# Tuning a minibinder against an ArsR-type helix-turn-helix protein

The starting design is an 82-residue minibinder, and modelling cannot say with confidence how it sits on its target. That target is an HTH arsR-type domain-containing protein from Eubacteriales, possibly represented here by a single domain. All structures and binding outcomes below are predictions, with no experimental measurements behind them.

Target sequence: MSNERENALDKKFHALSNQTRREILMRLNQKPHSAGEIAGYFQITPASISYHLSLLLKSGLICCRQVEKRRIYSINRGSLDEVYLWLTGLYQSQI

Starting design: SQEEREKIVLSAENYQAMKDVLEDMGGDLTKEERLKQFDEYMQAMKEDGYDPGYTKEDLAKFKKVLKDLSDEEFKEFVKKYQ

Modelled complex:
């Protein structure tokens, strides 16, 4: 039994379940950032930031683009819409 | 010895599961620094309760690569992943 859509949604919710990752998303919602800029906001090790960014990337909630010698991260709005629609469907279901 | 080091490099290149760690490491890290960063990454993962499916064997192989490469060899190794 294939549950690829459900597995993708599980990854998004796991990524959202951590306060540091939610705060990273809030910063990326304002503008794209490099990993170094993100690390500067959180006062945690570069390895810890790398771990969190890896989870966010694997969930599809963010994207990464190489610009010159830096990796720049940004929000994936389409992926966020999937979470938004699932949640609002629960709220607005009247049938 | 050089043949052994080339085998270590090739083996590590096949560890897709650890690719993200390598992409974010700086190439001028000393042995102590890269081992510390690996341990910190694993600790963050453990504290988060996330299980990406890495086997103990795969982690031991990757840590051995980080231990066995000289700082100069590591700098070249990391270039392949950045």
């Amino acid at each position: 039994m294939s549950n690829e859509r459900e597995n993708a949604l599980d990854k998004k919710f796991h990524a959202l379940s951590n306060q540091t990752r939610r705060e990273i998303l809030m910063r990326l919602n304002q503008k794209p950032h490099s990993a170094g800029e993100i690390a500067g906001y959180f006062q945690i090790t570069p390895a810890s930031i790398s771990y969190h960014l890896s989870l966010l990337l694997k969930s599809g909630l963010i994207c990464c683009r190489q610009v010159e010698k830096r990796r720049i991260y940004s929000i994936n709005r389409g992926s966020l819409d999937e979470v938004y629609l699932w949640l609002t469907g629960l709220y607005q279901s009247q049938i | 010895s050089q043949e052994e080091r080339e085998k270590i490099v090739l083996s590590a290149e096949n560890y897709q599961a650890m690719k993200d760690v390598l992409e974010d490491m700086g190439g001028d890290l000393t042995k102590e620094e890269r081992l510390k960063q690996f341990d910190e990454y694993m600790q963050a993962m453990k504290e988060d309760g996330y299980d990406p499916g890495y086997t103990k064997e795969d982690l031991a192989k990757f840590k051995k690569v980080l231990k066995d490469l000289s700082d100069e060899e590591f700098k070249e190794f990391v270039k392949k992943y950045q």

Each variant is made from the template, meaning the best design so far, and is compared with it.

## 1. E23D

Q: Is the E23D variant predicted to be a stronger binder?

A: No, it is predicted to bind about as well. The mutation shortens an acidic side chain in the binder's first helix while keeping its charge. Neither version settles into a reliable placement on the target, so there are no contacts to compare. The starting design remains the template.

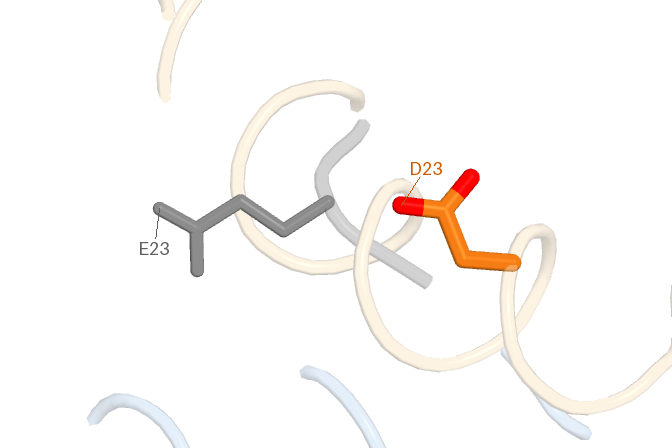
E23D with the old binder laid onto the new pose, the old side chain gray and the new one orange; target residues, blue in close-ups, are too distant to be drawn here. In every panel, a dashed line is a polar contact in that particular model; a bond that most other predictions lack is treated as absent in the text.

## 2. V21H

Q: Is the V21H variant expected to be worse at binding than the template?

A: No, it is expected to be far better. With histidine replacing valine in the first helix, the binder takes up a well-defined position. His21 hydrogen-bonds to the backbone and side chain of target Ser50 and to target Tyr73, and it rests against the target's Ser50, Leu53 and Ser54.

Histidine offers a flat ring for packing as well as nitrogens that can pair with hydroxyl groups. That combination probably suits this partly polar patch better than valine's purely hydrocarbon side chain. V21H is carried forward.

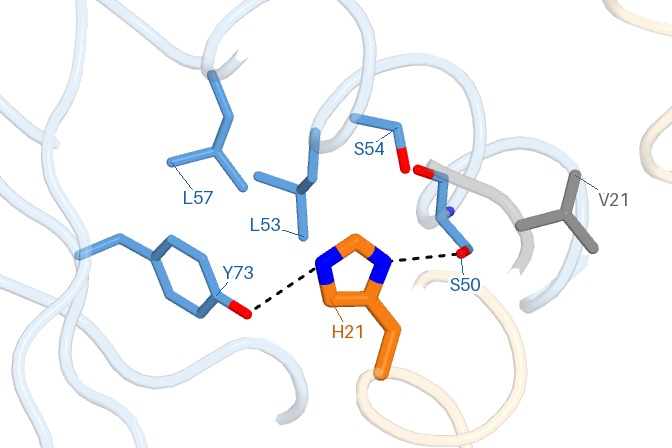
V21H, with the old binder laid onto the new pose, beside target Ser50, Leu53, Ser54, Leu57 and Tyr73.

## 3. M25F

Q: Does M25F make this a better or a worse binder in the model?

A: A worse one, by prediction. Met25, in the binder's first helix, lies against a patch formed by target Ala35, Gly36, Ala39, Pro46 and Ile49. Phenylalanine keeps most of these contacts but loses Ile49. Both side chains are hydrophobic, so shape is the likely difference: a flexible methionine can reach where a rigid ring cannot. Met25 stays.

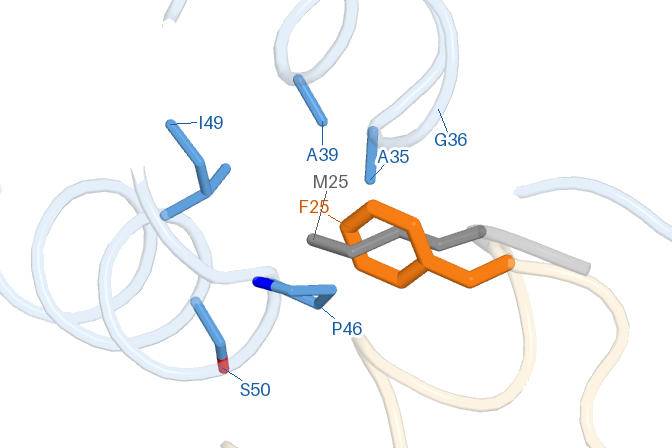
M25F among target Ala35, Gly36, Ala39, Pro46, Ile49 and Ser50.

## 4. L22M

Q: What is the computed effect of L22M on binding to the target?

A: Unfavourable: predicted binding suffers. Leu22, in the binder's first helix, leans on target Pro46. Methionine keeps that contact and also reaches target Ala47, so the contacts alone do not explain the decline. Leucine's branched shape may simply fit this spot better, and the template retains it.

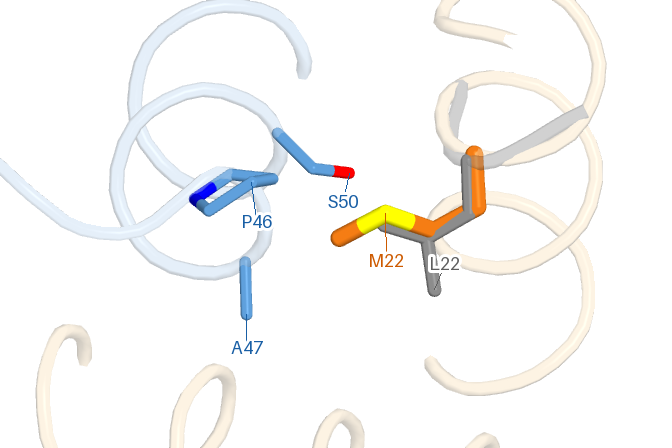
L22M next to target Pro46, Ala47 and Ser50.

## 5. Y41E

Q: Should I prioritize Y41E when choosing which binders to make?

A: No, deprioritize it; predicted binding falls sharply. Tyr41, in the binder's second helix, sits against target Ser50 and Tyr51 and hydrogen-bonds to target Ser54. With glutamate there, the binder has no dependable placement. Exchanging a broad aromatic ring for a charged group plausibly removes packing that the interface relies on. The mutation is dropped.

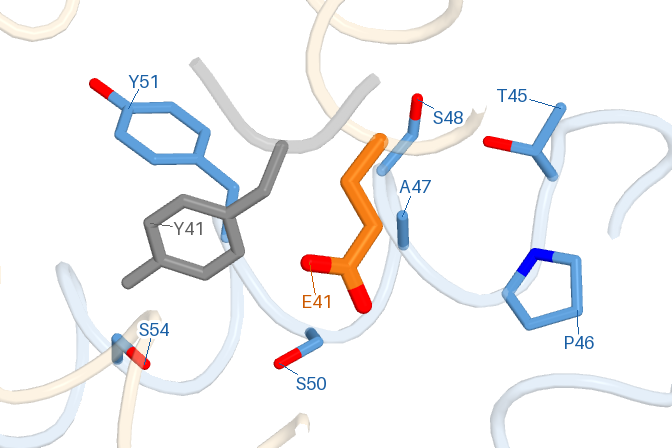
Y41E laid onto the template's pose, with nearby target residues including Ser50, Tyr51 and Ser54.

## 6. D24N

Q: Compared with the template, does the D24N version have improved binding in the prediction?

A: No, predicted binding declines steeply. Asp24, in the binder's first helix, lies against target Arg71 and forms a salt bridge with it. Asparagine is nearly the same size but neutral, and it instead touches and hydrogen-bonds to target Ser50. Since the shape hardly changes, the lost negative charge is the likely cause. Asp24 is kept.

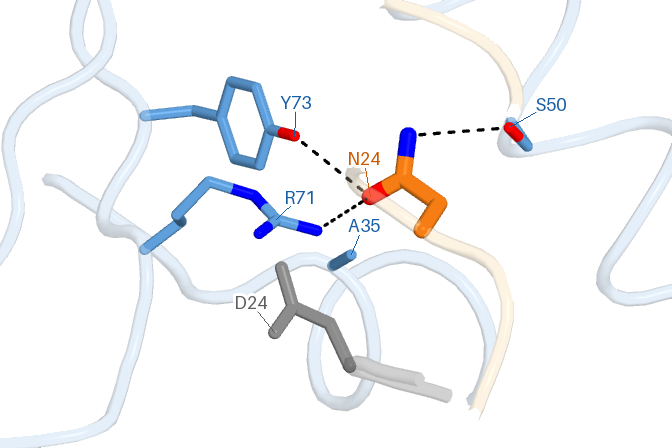
D24N, with the old binder laid onto the new pose, near target Ala35, Ser50, Arg71 and Tyr73.

## 7. A17L

Q: Is the A17L variant modelled as a stronger binder?

A: No, its modelled binding is about the same. Ala17, in the binder's first helix, only grazes target Ser50 and Ser54. Leucine brushes those residues and target Lys58 without settling firmly against any of them. The extra bulk seems to be tolerated but to add little, and the template keeps alanine.

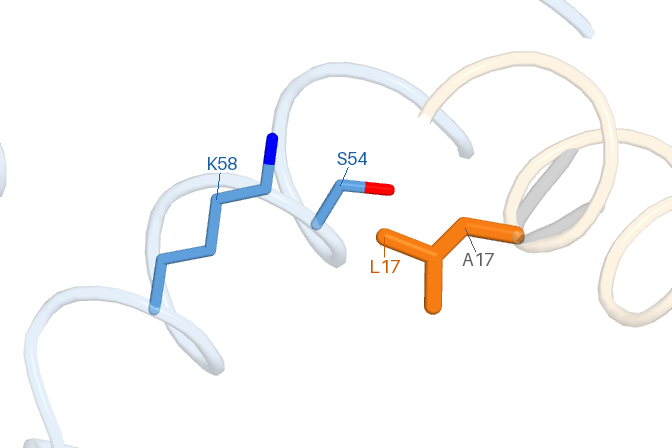
A17L beside target Ser54 and Lys58.

## 8. D24L

Q: Is the D24L variant predicted to be worse at binding than the template?

A: Yes, it is predicted to be far worse. The salt bridge from binder Asp24 to target Arg71 disappears, the binder shifts, and leucine lies against target Ala35, Pro46 and Ser50. In this arrangement binder Asp20 gains a hydrogen bond to target Tyr73 and binder Glu23 meets target Arg71, but binder Lys19 also brings its positive charge close to that arginine.

The new contacts apparently cannot make up for the loss. A polar and a hydrophobic replacement both fare badly, which points to a need for negative charge at position 24. The template is unchanged.

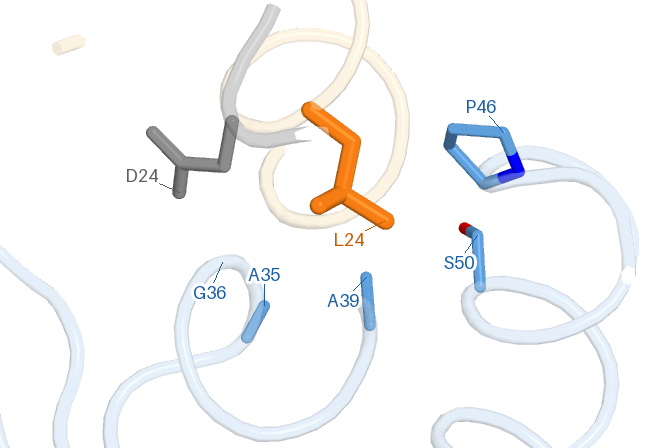
D24L, with the old binder laid onto the new pose, among target Ala35, Gly36, Ala39, Pro46 and Ser50.

## 9. E40V

Q: Does E40V turn the template into a better or a worse binder?

A: A better binder, according to the prediction. Glu40, in the binder's second helix, touches target Thr45 without making a salt bridge or hydrogen bond to the target. Valine keeps that contact and adds target Ala47. A compact hydrophobic side chain probably matches the methyl groups of threonine and alanine better than a carboxylate, which prefers to stay in water. E40V joins V21H in the template.

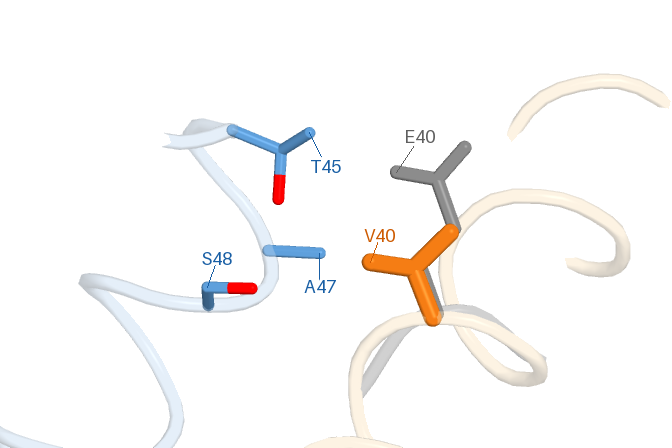
E40V beside target Thr45, Ala47 and Ser48.

## 10. Y41L

Q: How would you characterise the effect of Y41L on binding?

A: Strongly unfavourable: computed binding suffers badly. Binder Tyr41 supplies packing against target Ser50 and Tyr51 and a hydrogen bond to target Ser54, whereas the leucine variant cannot be placed with confidence. Leucine is hydrophobic, but it is shorter and has neither a ring nor a hydroxyl. Hydrophobicity alone therefore seems insufficient here, and Tyr41 stays.

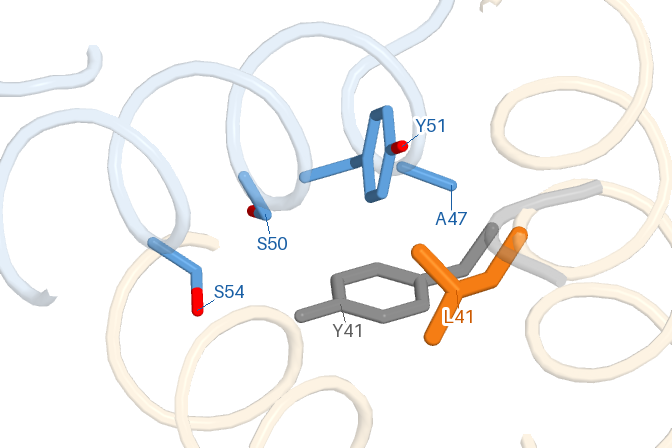
Y41L with target Ala47, Ser50, Tyr51 and Ser54.

## 11. D20S

Q: Does D20S deserve priority among the binders to make?

A: No, move it down the list; expected binding falls a long way. Asp20 sits one turn from Asp24 in the binder's first helix, and it too contacts target Arg71 through a salt bridge. With the small, neutral serine in its place, the binder's position becomes uncertain. This suggests that the aspartates hold the arginine together and that Asp24 is not enough alone. Asp20 is retained.

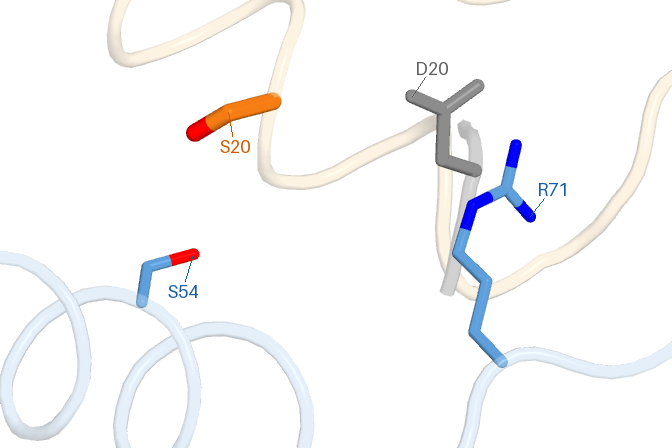
D20S laid onto the template's pose, near target Ser54 and Arg71.

## 12. L10P

Q: Does the L10P version improve on the template's predicted binding?

A: No, predicted binding declines greatly. Binder Leu10 makes only glancing contact with target Lys58, yet the proline variant has no convincing bound arrangement. So light a contact hardly explains the loss. A likelier cause lies within the binder: proline lacks the backbone amide hydrogen that a helix needs, and it may distort the first helix, which carries Asp20, His21 and Asp24. Leu10 stays.

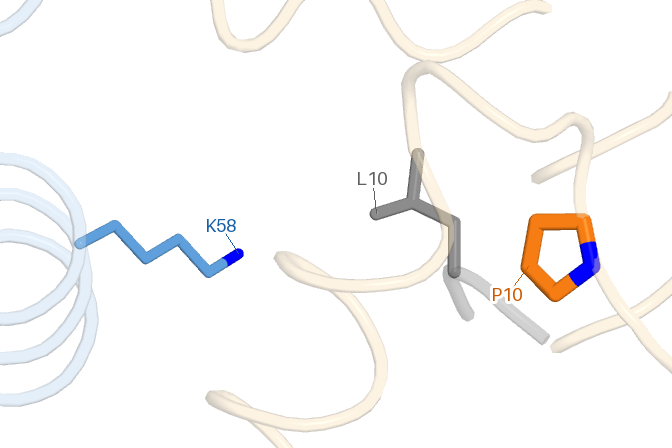
L10P laid onto the template's pose, beside target Lys58.

## 13. Y50E

Q: Is the Y50E variant expected to be a stronger binder?

A: Yes, it is expected to be stronger. Binder Tyr50 lies in a loop after the second helix and rests against target His14 and Leu55. Glutamate preserves both contacts and adds a hydrogen bond to His14. Its methylene groups can still provide packing, while its carboxylate gives the histidine a polar partner, which probably accounts for the gain. The template now carries V21H/E40V/Y50E.

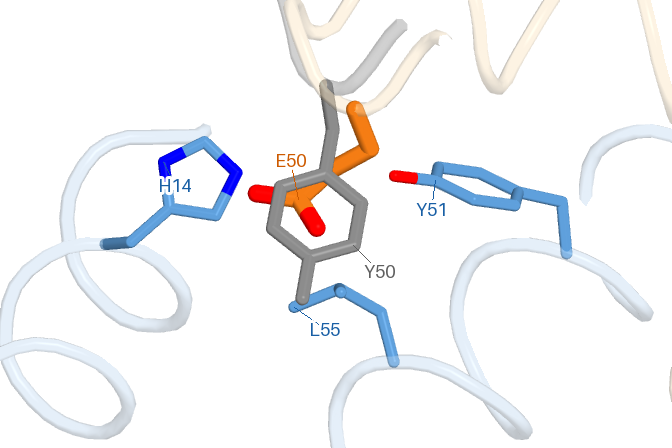
Y50E next to target His14, Tyr51 and Leu55.

## 14. L22A

Q: Is the L22A variant computed to bind less well than the template?

A: Yes, its computed binding is worse. Trimming binder Leu22 to alanine removes the contact with target Pro46 and leaves only a faint touch on target Ser50.

The neighbours rearrange too. Binder His21 loses its hydrogen bonds to target Ser50, and binder Asp24 loses its packing against target Arg71. In exchange, His21 leans on target Tyr73, while Arg71 gains a backbone hydrogen bond with binder Asp20 and a salt bridge with binder Glu23. Taken with L22M, this suggests that leucine's particular size and shape help seat the first helix. Leu22 is kept.

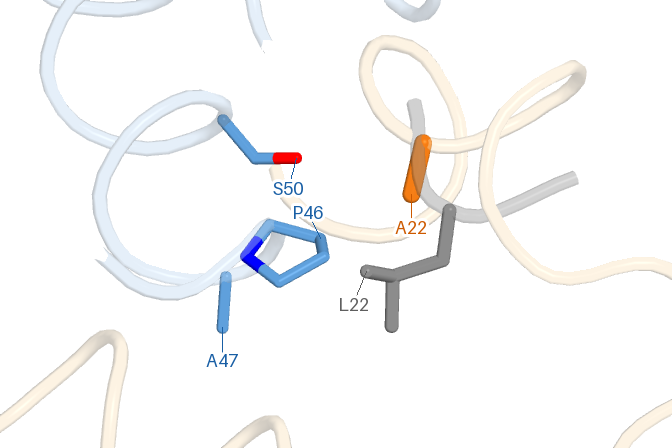
L22A near target Pro46, Ala47 and Ser50.

## 15. D48P

Q: Would D48P give a better or a worse binder?

A: A much worse binder, in the model. Asp48, in the binder's second helix, hydrogen-bonds to target His14 and Tyr51, with a further backbone hydrogen bond to His14. It also lies against Tyr51 and forms a salt bridge with target Arg21. The proline variant finds no reliable position on the target. Proline cannot reproduce this polar network and may also disturb the helix, and this variant does not separate those effects. Asp48 remains.

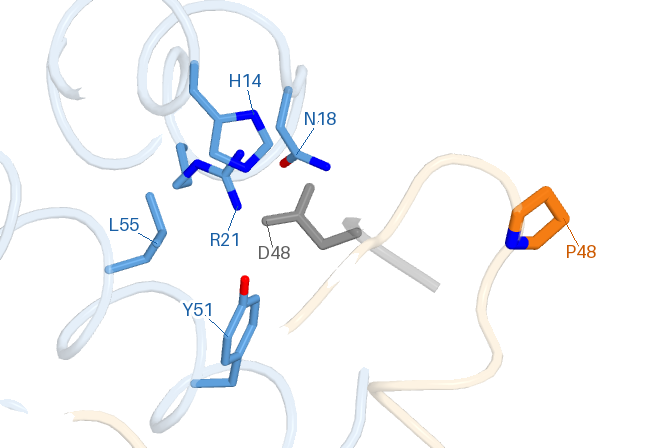
D48P laid onto the template's pose, among target His14, Asn18, Arg21, Tyr51 and Leu55.

## 16. Y41D

Q: What effect is Y41D predicted to have on binding?

A: A very unfavourable one: predicted binding suffers heavily. Where binder Tyr41 spans target Ser50, Tyr51 and Ser54, aspartate leaves the complex without a trustworthy structure. It is charged like glutamate and shorter still, so it probably can neither cover the surface that the ring covers nor reach Ser54. The template keeps its tyrosine.

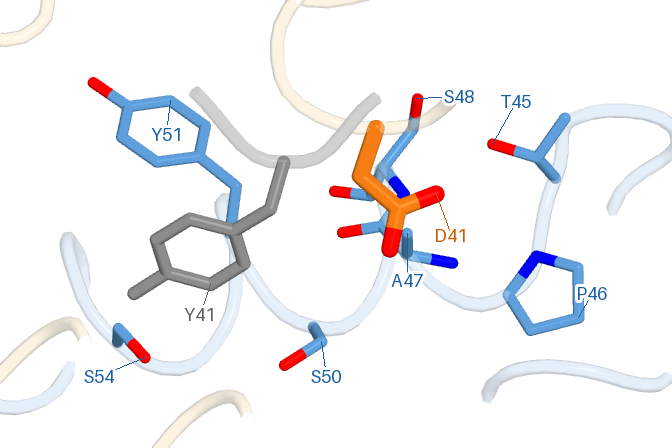
Y41D laid onto the template's pose, with nearby target residues including Ala47, Ser50, Tyr51 and Ser54.

## 17. E50P

Q: Should E50P be high on my list of binders to make?

A: No, set it aside; modelled binding drops sharply. Binder Glu50 hydrogen-bonds to target His14 and nestles against both His14 and Leu55. With proline, the binder's placement is no longer clear. Loops often accept proline, but here it may force an unsuitable backbone shape, and it lacks the reach that lets either tyrosine or glutamate touch this patch. Glu50 stays.

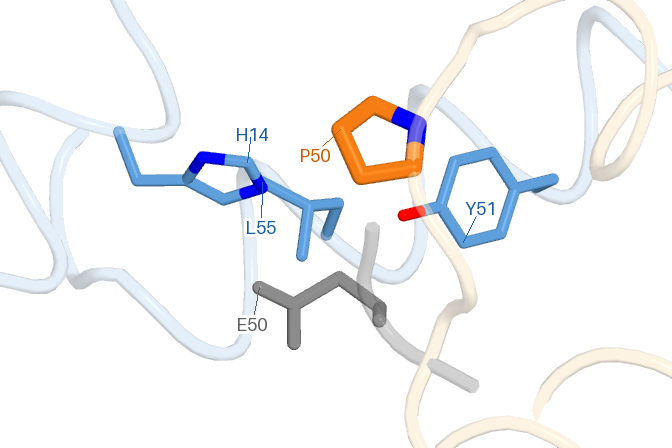
E50P laid onto the template's pose, near target His14, Tyr51 and Leu55.

## 18. Y41Q

Q: Set against the template, does the Y41Q version show improved binding?

A: No, predicted binding declines by a wide margin. Binder Gln41 still touches target Tyr51 and makes a hydrogen bond to target Ser50, and binder Ala44 gains contact with target Ser48. However, tyrosine's hydrogen bond to target Ser54 and its packing against Ser50 are gone. As with glutamate, leucine and aspartate, the inference is that this position needs tyrosine's combination of ring, reach and hydroxyl. The mutation is not kept.

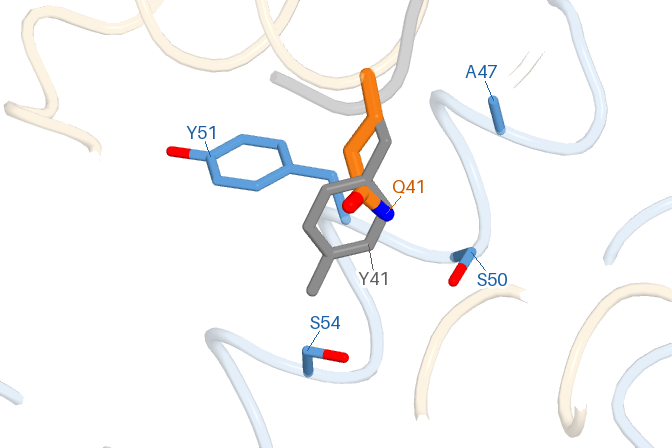
Y41Q beside target Ala47, Ser50, Tyr51 and Ser54.

## The final design

The best design overall is V21H/E40V/Y50E. It is predicted to bind far better than the starting design, and its interface is modelled with confidence.

Final sequence: SQEEREKIVLSAENYQAMKDHLEDMGGDLTKEERLKQFDVYMQAMKEDGEDPGYTKEDLAKFKKVLKDLSDEEFKEFVKKYQ

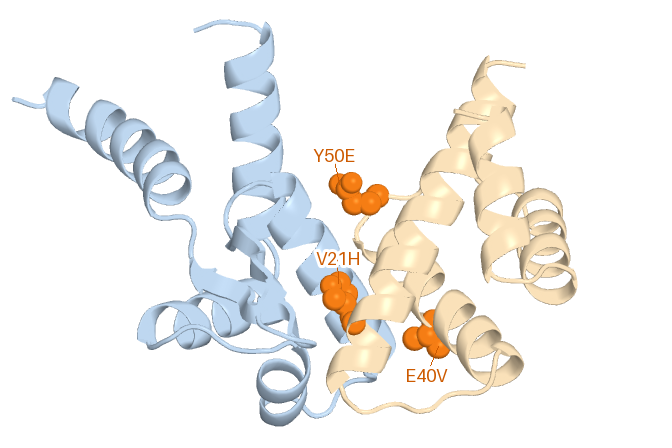
The whole final complex, with the target pale blue, the binder pale orange and the side chains changed by V21H/E40V/Y50E as orange spheres.

## What this target wants from a binder

The predictions favor rings that can both pack and hydrogen-bond along the target helix bearing Ser50, Tyr51 and Ser54. Binder His21 brings the large predicted gain, and binder Tyr41 does far better than every replacement tried.

Around that centre, they favor acidic side chains that have a partner. Binder Asp20 and Asp24 pair with target Arg71, binder Asp48 engages target His14, Arg21 and Tyr51, and binder Glu50 hydrogen-bonds to target His14.

On the uncharged surface around target Pro46, they favor hydrophobic side chains of a fitting shape: binder Leu22 against the proline itself, binder Met25 reaching target Ile49, and binder Val40 against target Thr45 and Ala47. Binder Gln37 also touches target Ala47, and binder Ala44 and Met45 touch target Tyr51, although no variant tests these positions.

The predictions argue against neutralising the aspartates that face target Arg71, replacing binder Tyr41, reshaping binder Leu22 or Met25, and placing proline at binder positions 10, 48 or 50. They also suggest caution with any mutation that gains a new contact by giving up an established salt bridge or hydrogen bond.